Designing an antibody Fv against Veg protein

The target is Veg protein from the Terrabacteria group: MIEKIKNNLKEHLGEEVKIVFNSGRNRVEEYNAIITQMYNFVFVVKLIDGVNETKSFTYSDILTQTVEIQYQQK

The starting antibody is: VH: EVQLVESGGGVVQPGGSLRLSCAASGFTLNNYFMHWVRQAPGKGLEWVSVIYGGSDSAYYADSVKGRFSISRDDSKNSLYLQMNSLRTEDTALYYCAKDLNDPTIDSGESYTALDVWGQGTTVTVSS VL: QSVLTQPPSASGTPGQRVTISCSGSSSNIGSYYVNWYQQLPGTAPKLLIYSNNKRPSGVPDRFSGSKSGTSASLAISGLQSEDEADYYCAAEDDSIPYVFGGGTKLTVL

Folding the sequences together gives this model.
């Protein structure tokens, strides 16, 4: 459910994660990013490998598996 | 300086369409969440729509869902509101507004707050 | 009818302290930060308070905000005639990205 997704993201605010984005047509993109902000319907990440690029995703994107968040263990 | 200037308002009949524009200066519009807010004559503020920075994701108030479409054009640093199937209750002053949230801040907390507003553009829907 | 409930009017005399309440629920004020907007007659709204109690640059410290449970309050101390305006609370909500209160017309007597 969306609340579980929000709670998991909240526990990892400010941490580096890997984002797997399934853009369709069998394309899978991967980004290393930091979860920087959470709003009621979206979260914001800052891409580490880019030029200070930020992206936002809806929590529904995770629910539908358009976006997968891989949390890092330390 | 940070500014927002709305345009495109006018008088239309019920069932008509209008496209509102909001030109931004002093900041990169795509980096911020951008909102439309309206105010009917003599009434309070009503939130209409948001488009989120760094994506094409958008949300709408139930009163306009399916009829209004928010968008932006990064090359013109402009925000738009396409309004279709207009009704008399859509008569209002329409503001565009910038979310305070700075995408360069590493804060983990939500700060949805509208820190810059335009002057508004008037939409009148009457026969 | 507004999701966030404010009194429709409030009044005070110069130099006094007035408060404007904003009542919501656990799905908005109870879960999210509260903002306040001032709308002077004939003008666009201006952000007055954000993050429950923070003031943007240029807002006098006689304006203050607070939040307790599912309610929020705007306090104006040292009331001045130029404070006569409409005041709106606002917050995120679980069902809609952003909601405004119905507004409070403040009269300075």
């Amino acid at each position: 459910m969306i609340e579980k997704i929000k709670n998991n993201l909240k526990e990892h605010l400010g941490e580096e994660v890997k984002i797997v984005f399934n853009s369709g047509r069998n394309r899978v993109e991967e980004y290393n990013a930091i979860i920087t902000q959470m709003y009621n319907f979206v979260f914001v990440v800052k891409l580490i490998d880019g030029v200070n690029e930020t992206k936002s995703f809806t929590y529904s994107d995770i629910l539908t598996q358009t976006v997968e968040i891989q949390y890092q263990q330390k | 300086e940070v500014q927002l200037v709305e345009s495109g308002g006018g008088v239309v009949q019920p069932g008509g369409s209008l496209r509102l524009s909001c030109a931004a200066s002093g900041f990169t519009l795509n980096n911020y969440f951008m909102h439309w807010v309206r105010q009917a004559p003599g009434k309070g503020l009503e939130w209409v729509s948001v488009i989120y920075g760094g994506s094409d994701s958008a949300y709408y108030a139930d009163s306009v869902k399916g009829r209004f479409s928010i968008s932006r054009d990064d090359s013109k640093n402009s925000l738009y509101l396409q309004m279709n199937s207009l009704r008399t209750e859509d008569t209002a002053l329409y503001y565009c507004a910038k979310d305070l949230n700075d995408p360069t801040i590493d804060s983990g907390e939500s700060y949805t707050a509208l820190d810059v507003w335009g002057q508004g553009t008037t939409v009148t829907v009457s026969s | 009818q507004s999701v966030l409930t404010q009194p429709p009017s409030a009044s005070g005399t110069p130099g006094q302290r007035v408060t404007i309440s904003c009542s919501g629920s656990s799905s908005n004020i109870g879960s999210y930060y509260v903002n306040w907007y001032q709308q002077l007659p004939g003008t666009a709204p201006k952000l007055l308070i954000y993050s429950n109690n923070k003031r943007p640059s240029g807002v006098p410290d006689r304006f203050s905000g607070s939040k307790s449970g599912t309610s929020a309050s705007l306090a104006i101390s040292g009331l001045q005639s130029e404070d006569e305006a409409d005041y709106y609370c606002a917050a995120e909500d679980d069902s809609i990205p952003y909601v405004f209160g119905g507004g409070t017309k403040l009269t300075v007597l």

The site centres on target Y39, the loop residues N40 and F41, and the strand residues Q37, M38, V42, V44 and T54 to T58, with K10 and L13 nearby. At the start, heavy-chain CDR-H1 and CDR-H3 surround Y39, CDR-H2 meets F41, V42 and S56, and the light chain holds N40. Residues are numbered sequentially along each chain, and those without a chain name belong to the target.

Every structure and binding outcome here is a computed prediction, and none is measured. Each variant is compared with the baseline, the best design so far.

1. Do heavy-chain F33Y and G54A with light-chain D94G improve, impair or maintain binding? They likely impair it. In the baseline, heavy-chain F33 lies against Y39, V42 and V44, while the other mutated residues only graze the target. Tyrosine brings a hydroxyl to that largely nonpolar patch, which may be unwelcome. However, the variant cannot be placed reliably on the target, so the cause stays open.

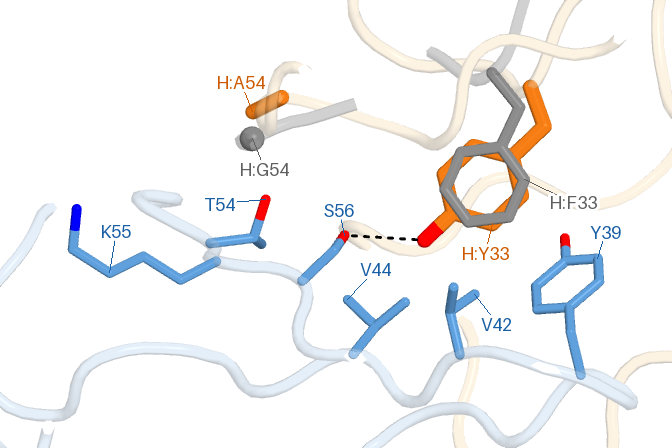
Heavy-chain F33Y and G54A near Y39, V42, V44 and T54 to S56, with old side chains gray, new ones orange and target residues blue. Throughout, dashed lines are the polar contacts of just the one model drawn; some don't hold up in repeat predictions, and the text doesn't count them.

2. Would you expect light-chain E92H to help this binder engage the target? No, it should hinder engagement greatly. The glutamate, in CDR-L3, rests against N40 and hydrogen-bonds to its backbone. Histidine replaces a flexible acid with a mostly neutral ring, and no dependable binding arrangement emerges. Since this is the only mutation, the position appears sensitive to shape, charge or both.

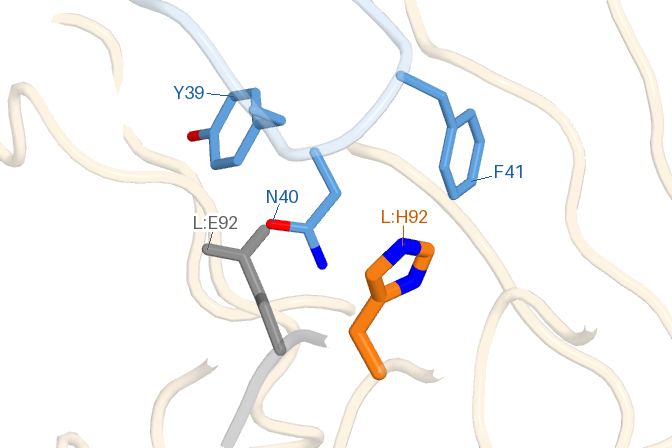
Light-chain E92H beside Y39, N40 and F41.

3. Would you expect light-chain E92D to destabilise the complex? No, the complex is likely stabilised. Aspartate stays against N40 but gives up the hydrogen bond to its backbone. Elsewhere, heavy-chain D99 gains a hydrogen bond to Y39, heavy-chain G108 pairs with the M38 backbone, and heavy-chain E109 reaches K10, although heavy-chain S55 and light-chain I96 lose hydrogen bonds. The shorter acid may let the interface settle more comfortably. This variant becomes the baseline.

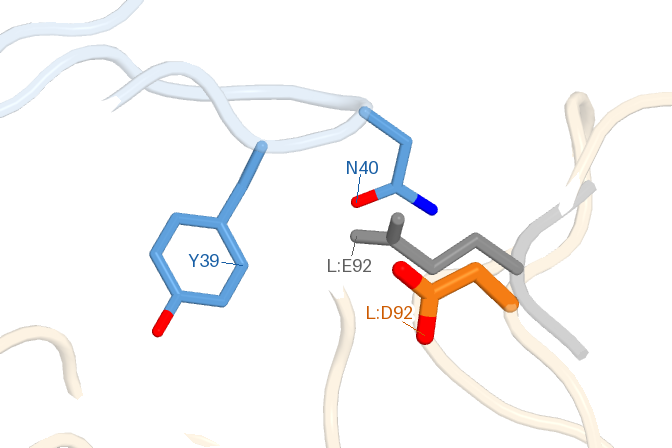
Light-chain E92D beside Y39 and N40.

4. Do heavy-chain F33W, S55D and S110V improve, impair or maintain binding? They likely impair it. The tryptophan keeps Y39 and V42 but touches S56 instead of V44. The aspartate hydrogen-bonds to S56, and the valine adds contact with Q37. Against these gains, heavy-chain G53 and G54 lose their backbone hydrogen bonds to S56, and heavy-chain Y52 leaves V42 for V44 and T54. The larger ring may be crowding CDR-H2, though its effect is not isolated.

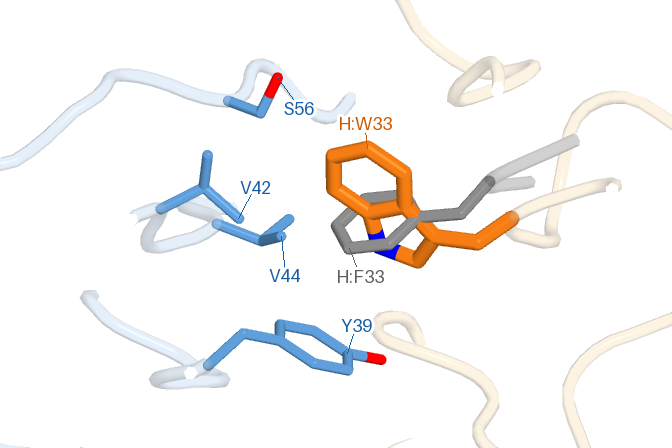
Heavy-chain F33W among Y39, V42, V44 and S56.

5. Would you expect heavy-chain E109R, S110A and Y111T to help the binder engage the target? Yes, they should help. In this stretch of CDR-H3, the arginine forfeits the glutamate's salt bridge to K10 and only brushes M38. The alanine preserves the serine's contact with Y39 and its backbone pairing with M38, while the threonine, like the tyrosine, hardly meets Y39. Heavy-chain P103 gains contact with Q37, and heavy-chain G108 loses its bond to M38. These contacts do not clearly explain the gain, but the salt bridge looks dispensable. All three mutations join the baseline.

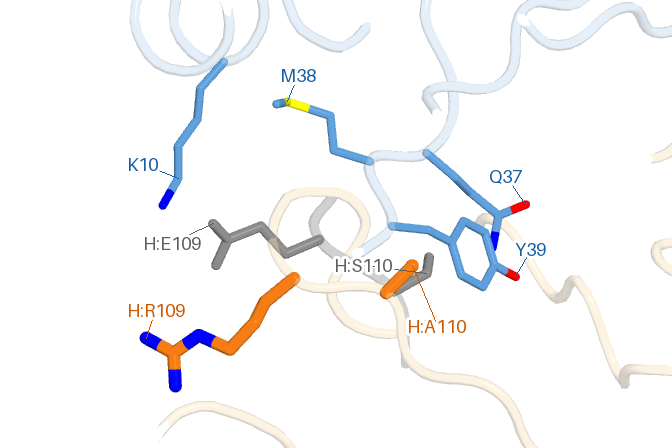
Heavy-chain S110A and E109R near K10, Q37, M38 and Y39.

6. Would you expect heavy-chain Y52L with light-chain Y32H and P97S to destabilise the complex? Yes, it is likely destabilised severely. In the baseline, heavy-chain Y52 covers V42, light-chain Y32 leans on N40, and light-chain P97 touches F41 while its backbone bonds to N40. The variant has no trustworthy docked structure. Shrinking both tyrosines and freeing the rigid proline may remove too much support around this target loop.

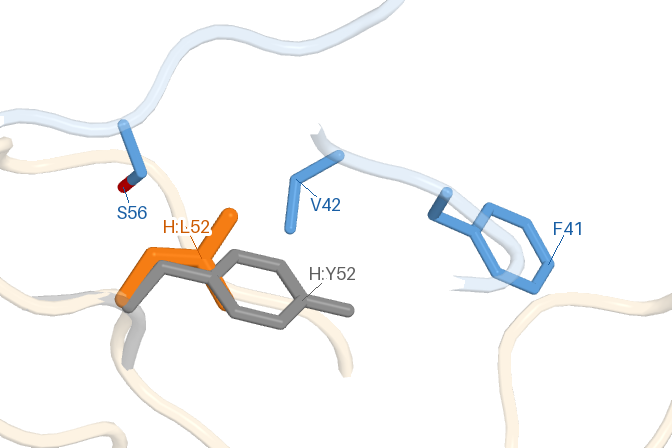
Heavy-chain Y52L, overlaid on the baseline's pose, near F41, V42 and S56.

7. Do heavy-chain G53A, T104S and S107D improve, impair or maintain binding? They likely improve it. The alanine retains the glycine's backbone hydrogen bonds to S56, and its methyl group may steady CDR-H2 by limiting flexibility. Position 104 has no lasting target contact before or after. The aspartate loses the serine's backbone pairing with M38 and only skims K10. Heavy-chain G54 and P103 also lose contacts, so the interface offers no clear explanation. The three mutations are carried forward together.

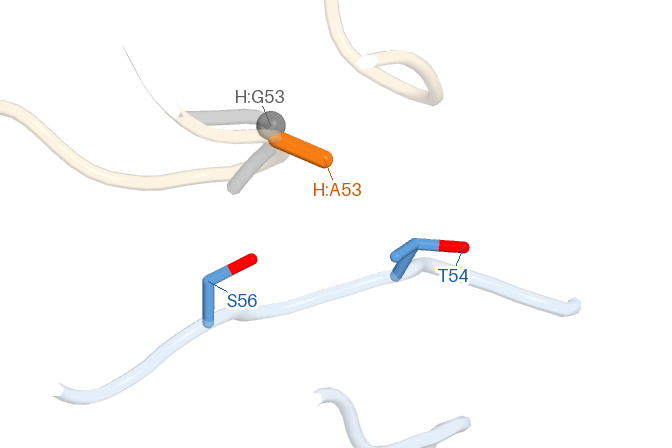
Heavy-chain G53A beside T54 and S56.

8. Would you expect heavy-chain N31K and T111D with light-chain D92Y to help engagement? No, they should hinder it greatly. The lysine loosens the asparagine's contact with T54, and heavy-chain position 111 remains marginal to Y39. The tyrosine touches Y39 as well as N40, yet that wider contact brings no overall benefit. A ring in place of the light-chain acid echoes variant 2 and is a plausible contributor.

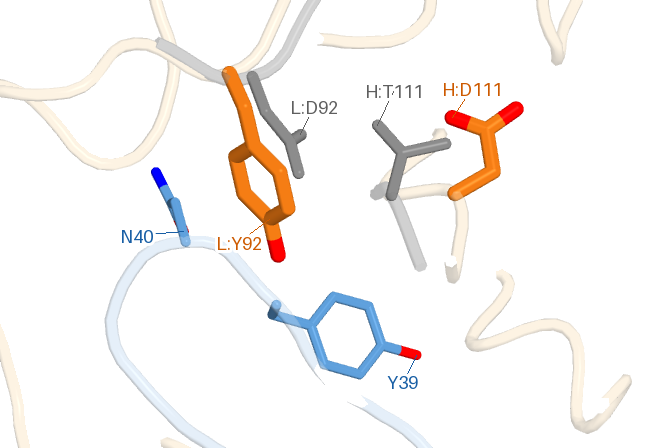
Light-chain D92Y and heavy-chain T111D near Y39 and N40.

9. Would you expect heavy-chain Y59R and R109S with light-chain S95T to destabilise the complex? No, its stability likely stays about the same. The arginine lies against F41 as the tyrosine does, perhaps because its long side chain and flat tip can also cover a ring. Heavy-chain position 109 still just grazes M38, and light-chain position 95 just grazes F41. The baseline is kept.

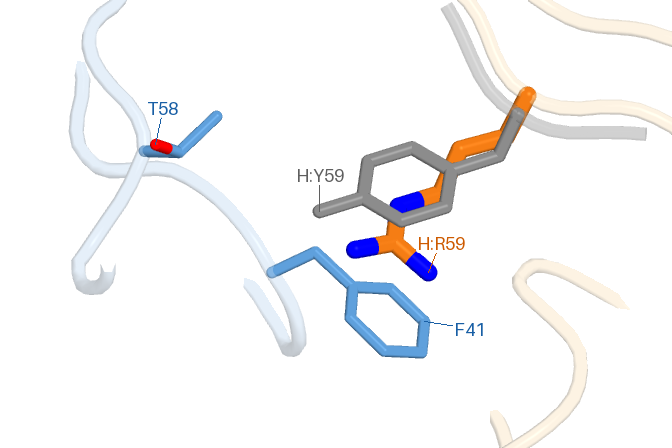
Heavy-chain Y59R near F41 and T58.

10. Do heavy-chain N101D and A110Q with light-chain S95D improve, impair or maintain binding? They likely impair it severely. Heavy-chain N101 hydrogen-bonds to Y39, but aspartate, which lacks the amide's donor group, scarcely touches it. The glutamine loses the alanine's snug fit against Q37 and Y39 and its backbone pairing with M38, suggesting too little room. Light-chain position 95 stays peripheral. New contacts with T36, S56 and T58 apparently cannot make up for the looser hold around Y39.

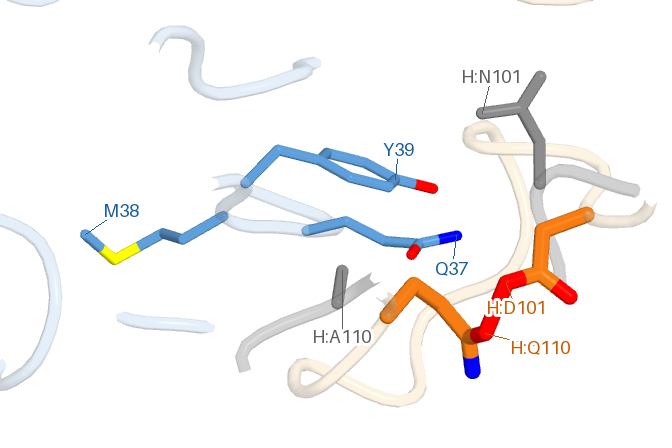
Heavy-chain A110Q and N101D beside Q37, M38 and Y39.

11. Would you expect heavy-chain F33H to help engagement? No, predicted engagement seems about unchanged. The smaller, more polar ring keeps Y39 but lets go of V42 and V44. Heavy-chain D99 takes over hydrogen bonding to Y39 from heavy-chain N101, and heavy-chain N31 gains a hydrogen bond to T54. These polar contacts may offset the lost nonpolar ones. Phenylalanine stays in the baseline.

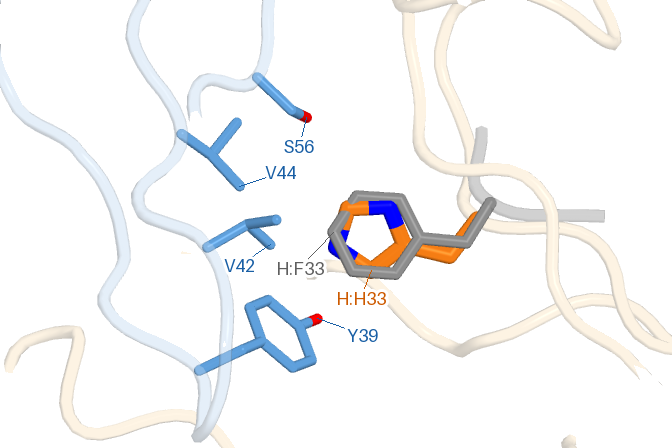
Heavy-chain F33H near Y39, V42, V44 and S56.

12. Would you expect heavy-chain Y52R with light-chain Y32G and D94N to destabilise the complex? Yes, it is likely destabilised severely. The arginine still touches V42, though it brings a charge to a nonpolar residue, and the asparagine remains at the fringe. The glycine abandons N40, and light-chain D92 and P97 also lose their hold on that residue. Despite new heavy-chain hydrogen bonds, the emptier surroundings of N40 are a plausible cause.

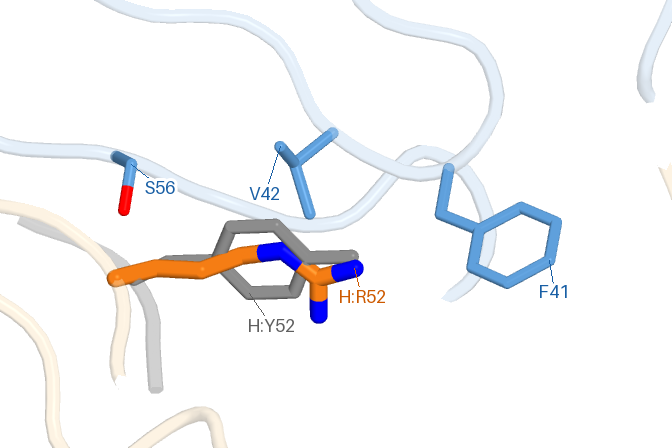
Heavy-chain Y52R near F41, V42 and S56.

13. Do heavy-chain D99S, D106L and D107N improve, impair or maintain binding? They likely maintain it. The serine gives up a faint contact with Y39. The leucine settles against L13, G14 and T36, where aspartate only brushes L13, and the asparagine's backbone pairs with T36 and M38. Neighbouring CDR-H3 residues gain contacts too, yet the extra reach yields no clear predicted advantage, and the baseline stands.

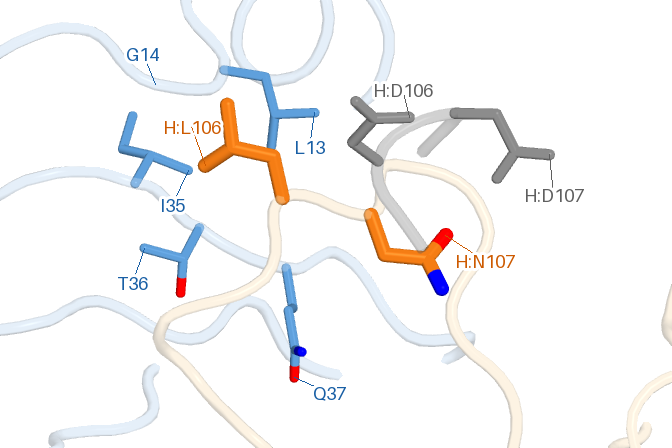
Heavy-chain D106L and D107N near L13, G14, I35, T36 and Q37.

14. Would you expect heavy-chain F33Y with light-chain D92E and P97L to help engagement? No, they should hinder it greatly. The tyrosine keeps V42 and hydrogen-bonds to S56 but leaves Y39 and V44. The glutamate, reversing variant 3, hardly touches N40. The leucine keeps F41 but loses the proline's backbone bond to N40. The antibody shifts on the target, and heavy-chain A53 and N101 lose hydrogen bonds to S56 and Y39. Several central contacts weaken together, so no single mutation can be blamed.

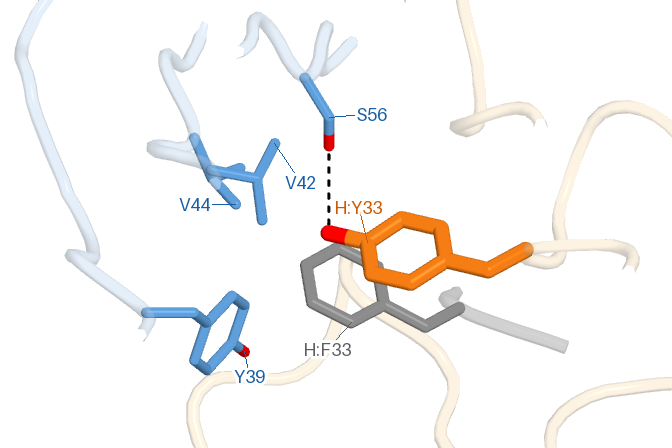
Heavy-chain F33Y among Y39, V42, V44 and S56.

15. Would you expect heavy-chain R109K, A110G and T112I to destabilise the complex? No, its stability likely stays about the same. The lysine is as marginal as the arginine. The glycine keeps the backbone pairing with M38 but loses contact with Q37 and Y39, while the isoleucine moves against Y39, possibly compensating. Heavy-chain G108 regains its bond to M38, and light-chain D92 slips off N40. The baseline is retained.

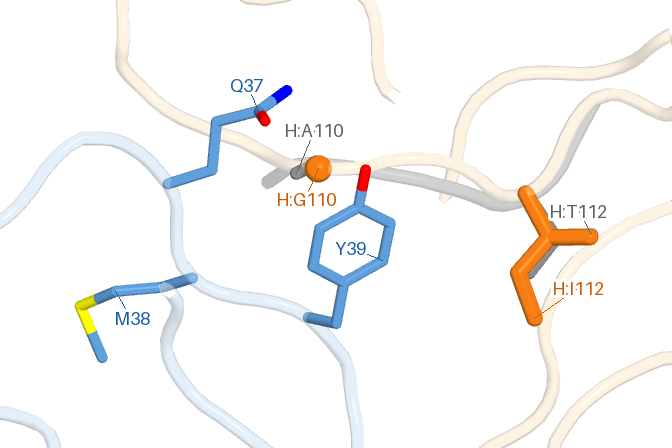
Heavy-chain A110G and T112I beside Q37, M38 and Y39.

16. Do heavy-chain Y52L and A110Y with light-chain D93Q improve, impair or maintain binding? They likely impair it severely. The original residues respectively cover V42, fit against Q37 to Y39, and bond through the backbone to N40. No reliable complex is obtained for the variant, so any explanation is tentative. Tyrosine may be too bulky for the alanine's place, and leucine may cover V42 less well.

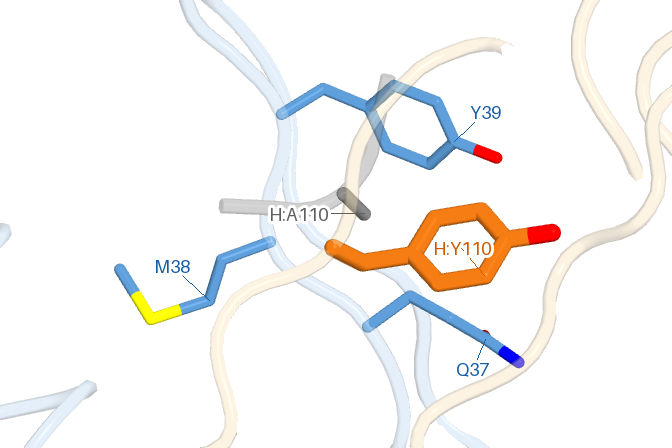
Heavy-chain A110Y beside Q37, M38 and Y39.

The best design is variant 7, which is predicted to bind far better than the start and has a confidently modelled interface. It carries light-chain E92D and heavy-chain G53A, T104S, S107D, E109R, S110A and Y111T.

Its sequence is: VH: EVQLVESGGGVVQPGGSLRLSCAASGFTLNNYFMHWVRQAPGKGLEWVSVIYAGSDSAYYADSVKGRFSISRDDSKNSLYLQMNSLRTEDTALYYCAKDLNDPSIDDGRATTALDVWGQGTTVTVSS VL: QSVLTQPPSASGTPGQRVTISCSGSSSNIGSYYVNWYQQLPGTAPKLLIYSNNKRPSGVPDRFSGSKSGTSASLAISGLQSEDEADYYCAADDDSIPYVFGGGTKLTVL

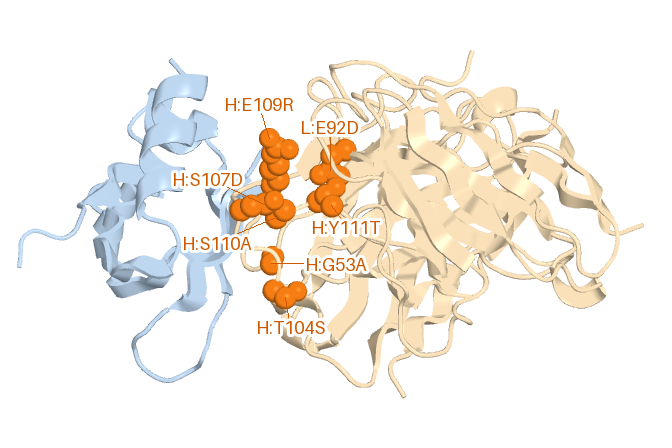
The final complex, with the target pale blue, the binder pale orange and side chains that differ from the start as orange spheres.

What does this target want from a binder? The predictions favor a close fit around Y39, N40 and F41, with backbone hydrogen bonds to M38 and S56 on either side. At N40, they favor a short acid at light-chain 92, the best-isolated gain, alongside light-chain Y32 and the backbones of light-chain D93 and P97. At Y39, they favor phenylalanine or histidine at heavy-chain 33, a hydrogen-bond partner such as heavy-chain N101, and a small residue at heavy-chain 110 that leaves the backbone paired with M38. V42 is best served by keeping heavy-chain Y52, S56 by a small residue at heavy-chain 53, and F41 by light-chain P97 with tyrosine or arginine at heavy-chain 59.

The predictions argue against histidine at light-chain 92. On weaker evidence from combined mutations, they also disfavor tyrosine there, tyrosine or tryptophan at heavy-chain 33, bulk at heavy-chain 110, and replacing heavy-chain Y52 or light-chain Y32 and P97. Heavy-chain 109 appears tolerant, and extra contacts toward K10 and L13 bring no evident reward.